The surface this minibinder covered consisted of an exposed β-strand edge and the largely hydrophobic face of a long helix beside it. Both belonged to a LysR family transcriptional regulator from Candidatus Altarchaeota. Nothing was assayed: the structures and every effect on binding were predicted by a model.

Target sequence: MKPRARIWIEDRGKPLFGDGKIALLETIEWFGSMNRAAQEFGMSYLHAQKKIKTLEKRLGVKLVETTVGGKHGGGSKLTGKGRRLIKNYKKFRDEVDAVMQKMWDLLLQRRASPSL

Starting binder, 76 residues: MAEAIEEIILRKLLFGEDVEFTVPKAPFEGLTIVIFLKFEDPDDGSEKYLKIIISPEGRMRIRSASASDEKAFKED

The two are predicted to dock like this:
């Protein structure tokens, strides 16, 4: 019965990113490959690339660097701004989760002591 | 004086009080942050929903929500 939070960031009333796009970026960093990350999410490389490019355009910053090379030399990694975005989002998510846990504990405590 | 945020959320849940205040640091300046909370009431198993909105200027508002509010969000 544990509480769940969904978090997303909007720009001018439209969803911009949330848990899903952050997880995609983390997966790109983990594998060093956008194609491998796309496979983990069950989407095509082009679909994953479009999601990232759209996010970059709306934020006005580059988040992923792609090197084109031979079969062994090409890859993808996050930029410094990409890593900072993930770090800031995860810190905020951790803070939200901590607040939710405290709120839940207080709610259960009040149910056990209904004089409140 | 600043109240603990978890107590503010709990008051909204139990008593329906409208709440608005300014957060000291908005982690995504210039953007709106939406937090959708979902949990089961431990007494009757009913689902409860809150929507927390932090404006680009750092104003936090806490509102009652419904399952349809979660469904309207379309994040890929």
């Amino acid at each position: 019965m544990k509480p769940r939070a969904r978090i997303w960031i909007e720009d001018r009333g439209k969803p911009l990113f949330g848990d899903g796009k952050i997880a995609l970026l983390e997966t790109i960093e983990w594998f060093g490959s956008m194609n491998r990350a796309a496979q983990e999410f069950g989407m095509s490389y082009l679909h994953a690339q479009k999601k990232i490019k759209t996010l970059e355009k709306r934020l006005g910053v580059k988040l992923v660097e792609t090197t084109v090379g031979g079969k062994h030399g090409g890859g993808s990694k996050l930029t410094g701004k990409g890593r900072r975005l993930i770090k800031n989002y995860k810190k905020f998510r951790d803070e939200v989760d901590a607040v939710m846990q405290k709120m839940w504990d207080l709610l259960l405590q009040r149910r056990a002591s209904p004089s409140l | 004086m600043a109240e603990a945020i978890e107590e503010i959320i709990l008051r909204k849940l139990l008593f329906g009080e409208d709440v608005e205040f300014t957060v000291p640091k908005a982690p995504f300046e210039g953007l709106t942050i939406v937090i959708f909370l979902k949990f089961e009431d431990p007494d009757d198993g009913s689902e409860k929903y809150l929507k927390i909105i932090i404006s680009p200027e750092g104003r936090m508002r806490i509102r009652s929500a419904s399952a349809s509010d979660e469904k309207a969000f379309k994040e890929d």

The binder's second strand paired with the target's edge, with T32, V34, F36 and K38 making backbone hydrogen bonds to target E10, W8, R6 and R4. Its first helix lay along target V99 to R110, and its C-terminal end reached the region around target P15. Each mutant was made from the best design so far.

Grafting F28->M onto the starting design loosened its predicted grip. From the loop before the pairing strand, the phenylalanine had nestled among target I9, F17, N88, Y89 and F92. Methionine lost target F17 and F92, suggesting that a thin, flexible chain filled this aromatic pocket less well than a ring.

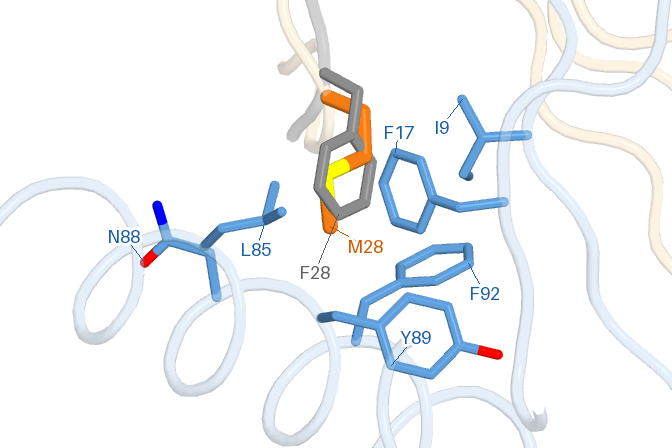
F28->M, with the old side chain in gray, the new one in orange, and target residues including I9, F17, Y89 and F92 in blue. Dashes in these pictures mark polar contacts in a single prediction; a bond that most other predictions lack is treated as absent in the text.

Following L31->Q, the complex showed impaired binding in the model. This loop leucine had rested against target I9, D11 and L16, whereas glutamine reached only I9. A polar amide was probably a poor partner for the aliphatic side chains there.

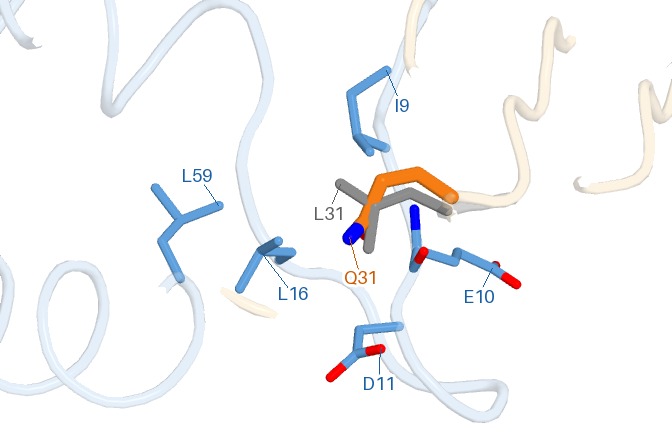
L31->Q beside target I9, D11, L16 and L59.

With L31->F, the starting design was matched as a predicted binder. The ring kept leucine's contacts and added target L59. The site apparently accepted a larger hydrophobe without rewarding it, so leucine stayed.

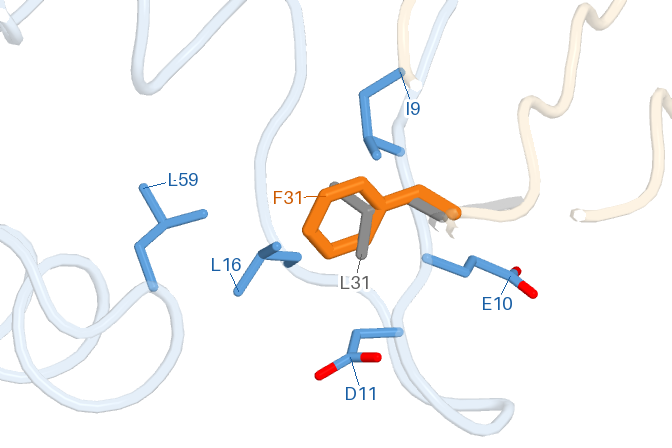
L31->F with target I9, D11, L16 and L59 around it.

The mutant combining F28->V, T32->R and I35->M underperformed the starting design by a wide margin in predicted binding. It could not be placed reliably on the target, so its contacts were unknown. Originally, binder F28 had filled the aromatic pocket, T32 had paired with target E10, and I35 had touched target I7, F92 and V96. Disturbing two hydrophobic anchors together was a plausible cause, though no mutation could be blamed individually.

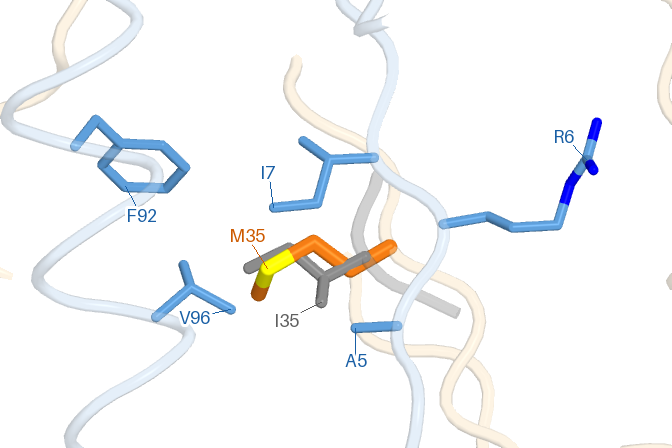
I35->M near target I7, F92 and V96.

For L10->F with F28->R, computed binding deteriorated sharply, again with no dependable model of the complex. Binder L10, in the first helix, had leaned on target M103, L106, L107 and R110. A ring might have crowded that spot, and arginine at binder position 28 would have brought a charge into a mostly nonpolar pocket. The two effects were not separated.

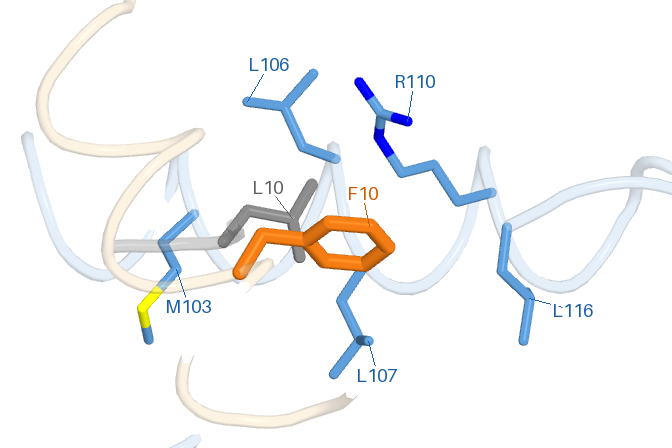
L10->F facing target M103, L106, L107 and R110.

After L31->W, the binder was predicted to bind about as before. Tryptophan retained target I9, D11 and L16 and extended to F17 and L59. As with phenylalanine, touching more of the target brought no advantage, so leucine seemed to supply what this position needed.

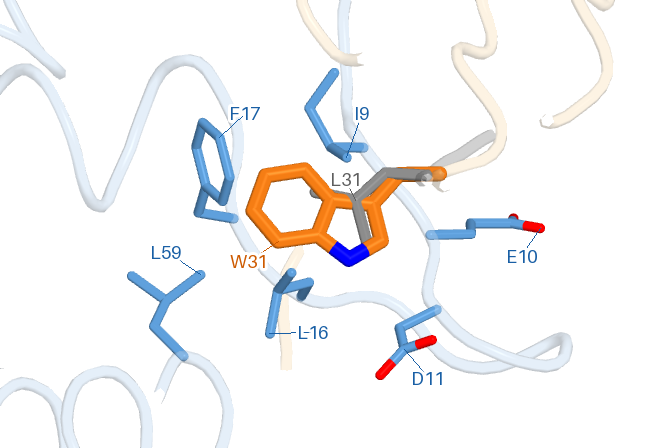
L31->W among target I9, D11, L16, F17 and L59.

Putting T32->K and F39->K into the starting design weakened its modelled hold. Binder K32 kept the backbone bond to target E10 and added a salt bridge with it. At the strand's other end, K39 still touched target P3 and W104, as the phenylalanine had, while also meeting K2 and hydrogen-bonding to the M1 backbone. Nearby, binder E40 lost target M1 and binder P42 lost target L108. The contacts gave no clear explanation, though lysine may have been a poor substitute for a ring between proline and tryptophan.

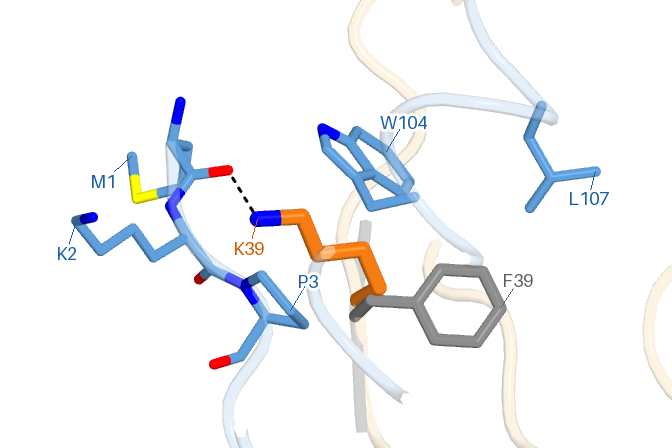
F39->K next to target M1, K2, P3 and W104.

Following D43->E and E57->D, predicted binding was essentially unchanged. Glutamate at binder position 43 preserved the salt bridge to target R111, and position 57 had no lasting contact in either form. Both loop mutations conserved charge, and neither was kept.

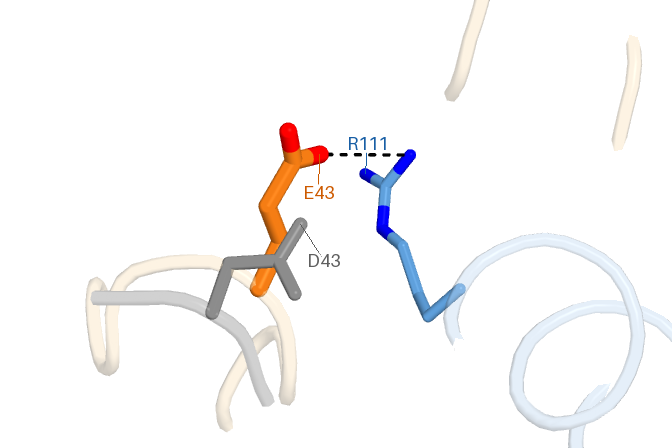
D43->E opposite target R111.

Against the mutant carrying F28->L, L37->Y and F73->I, the starting design remained the better predicted binder. In the aromatic pocket, leucine touched only target I9. Tyrosine at binder position 37 met the same target A5 and M100 as before, while I73, in the second helix, kept target R6 and W8 but lost P15. An underfilled pocket would fit the F28->M result, although the other mutations could have contributed.

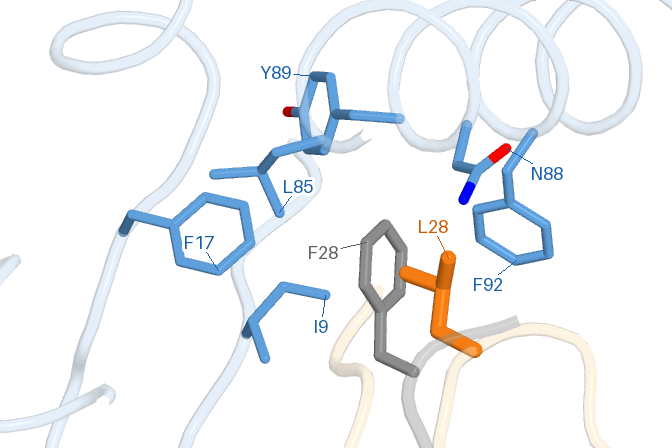
F28->L amid target I9, F17, N88, Y89 and F92.

The K38->E, D43->L mutant outperformed the starting design in computed binding. On the pairing strand, lysine had put a positive charge beside target R4; glutamate kept the backbone bond and formed a salt bridge instead. Binder L43 gave up the salt bridge to target R111 but still lay against that side chain. Elsewhere, binder E70 gained a salt bridge to target R6. Relief of charge repulsion was an attractive explanation, but neither mutation was tested alone. Both were carried forward in the new best design so far.

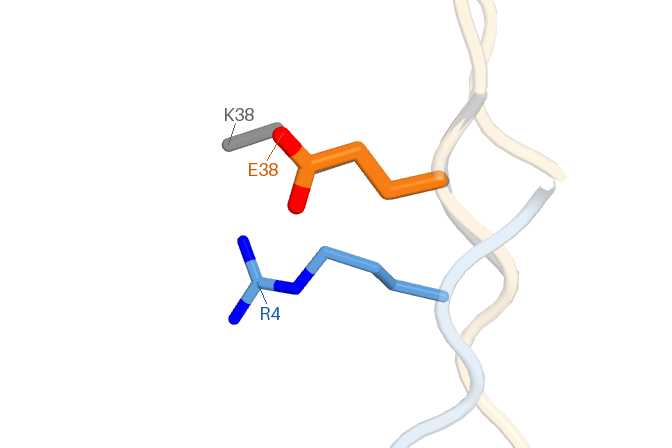
K38->E across from target R4.

For A72->R, predicted binding stayed level with the best design so far. The alanine, in the second helix, had only grazed target P15, and arginine found no stable partner, so it was not kept. The salt bridge from binder E38 to target R4 disappeared without evident cost, hinting that the bridge itself was not essential.

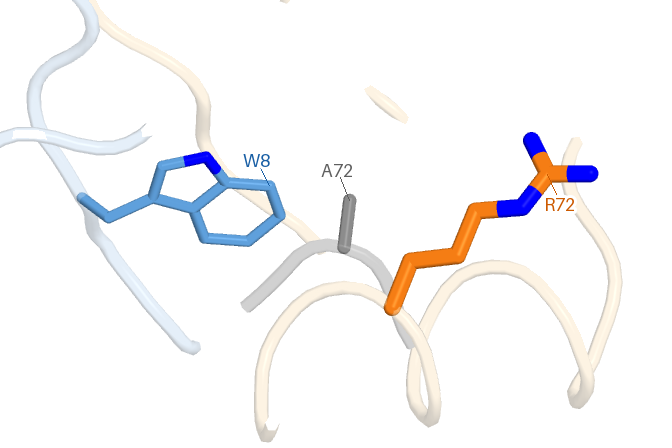
A72->R in the vicinity of target W8.

After F15->L and I54->Y, the binder was expected to hold on much as before. F15, in its first helix, had brushed target R110, and I54, in its third strand, had touched target F92. Neither replacement kept a persistent contact, so these interactions looked peripheral. The mutations were dropped.

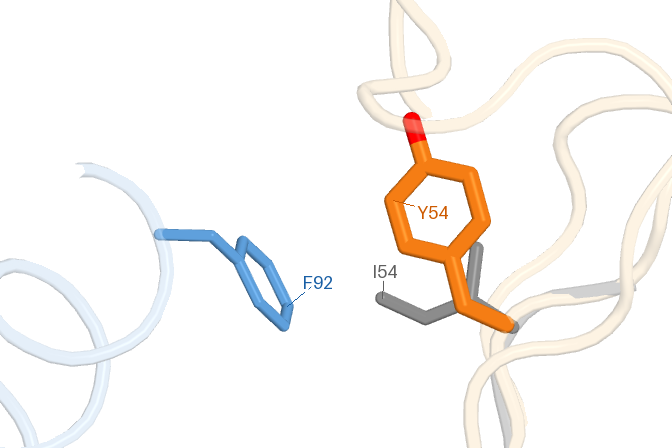
I54->Y shown with target F92.

Adding I35->D and E47->F to the best design so far greatly loosened its predicted grip. Isoleucine had sat against target I7, F92 and V96, where strand and helix met, and aspartate only skimmed them. Binder L13 and F39 also lost target L107, and F39 lost target W104. Binder position 47 made no consistent contact before or after, so the likelier cause was the cost of putting a carboxylate into a hydrophobic seam.

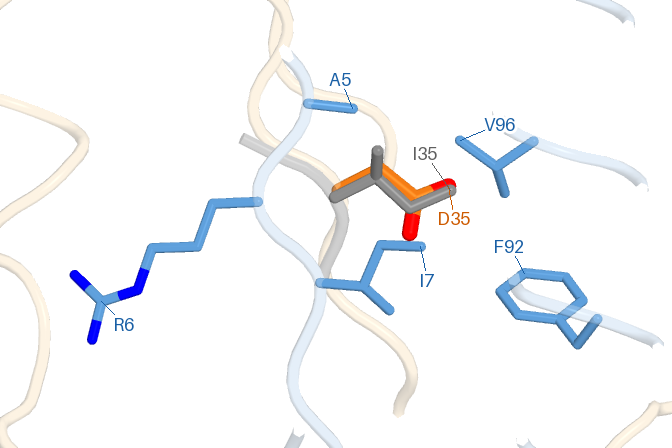
I35->D alongside target R6, I7, F92 and V96.

Following D76->Q, the complex showed improved binding in the model. In the best design so far, the binder's terminal aspartate had hydrogen-bonded to the backbone of target G20 and K21. Glutamine bonded to both through its own backbone, made a further hydrogen bond to K21, and settled against target P15 and F17. The longer, neutral side chain probably suited this partly nonpolar patch better, and it was carried forward.

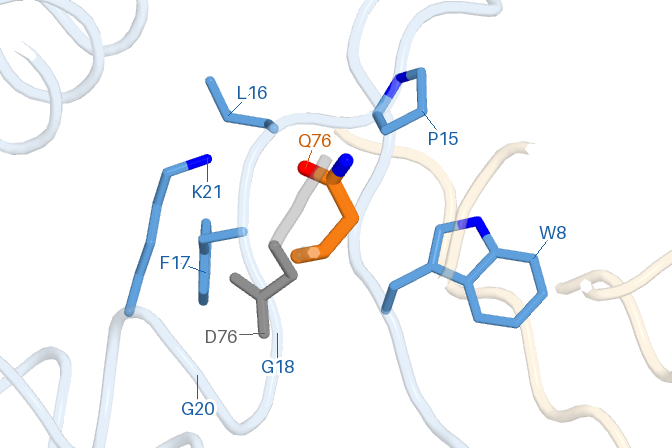
D76->Q near target P15, F17, G20 and K21.

With I5->L, E6->L and E40->D, the best design so far was overtaken in predicted binding. In the binder's first helix, position 5 exchanged target F92 for V96 while keeping V99. Binder L6 gave up glutamate's salt bridge to target K102 but lay across V99, K102 and M103. Binder D40 added a backbone-to-backbone hydrogen bond with target M1, and binder L43 now also reached target L107 and R110. Better hydrophobic coverage of the helix and longer strand pairing could each have helped. All three mutations were kept.

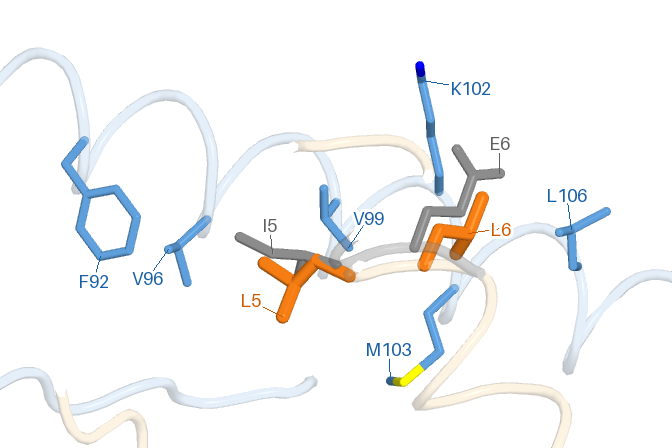
I5->L and E6->L along target F92, V96, V99, K102 and M103.

The L37->V, K51->A, A72->R mutant paralleled the best design so far in modelled binding. Valine on the pairing strand still reached target M100. Binder K51 and A72 had made only glancing contact with target W8 and P15, respectively, and their replacements made none that lasted. Some contacts shifted elsewhere with no evident net effect, and the mutations were not retained.

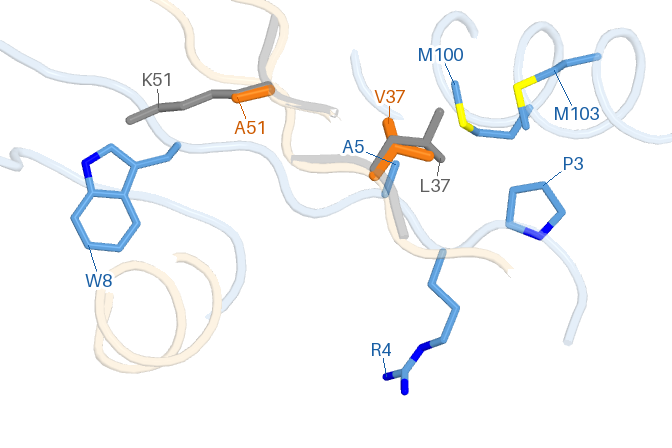
L37->V and K51->A with target A5, W8, M100 and M103.

The best design overall therefore carried I5->L, E6->L, K38->E, E40->D, D43->L and D76->Q. It was predicted to bind far better than the start, with a confidently modelled interface.

Final sequence: MAEALLEIILRKLLFGEDVEFTVPKAPFEGLTIVIFLEFDDPLDGSEKYLKIIISPEGRMRIRSASASDEKAFKEQ

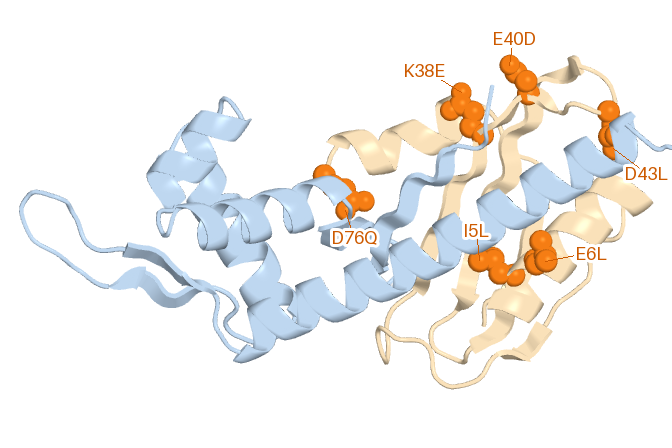
The whole final complex, with the target in pale blue, the binder in pale orange, and side chains that differ from the start as orange spheres.

For this target, the predictions favored a binder strand paired along the exposed edge, with hydrophobic anchors around it. Binder position 28 did best as phenylalanine, among target I9, F17, Y89 and F92. Position 31 took leucine or a larger aromatic about equally well. Isoleucine at 35 and phenylalanine at 39 also looked worth preserving, although both were changed only alongside other mutations.

Around that core, the predictions favored a neutral glutamine at binder position 76 and two sets of changes: glutamate at 38, opposite target R4, with leucine at 43; and leucines at 5 and 6, against the target helix, with aspartate at 40. They argued against losing the ring at binder position 28, placing a polar side chain at 31, or introducing charge at 28, 35 or 39. Extra contacts or a new salt bridge did not by themselves guarantee better predicted binding.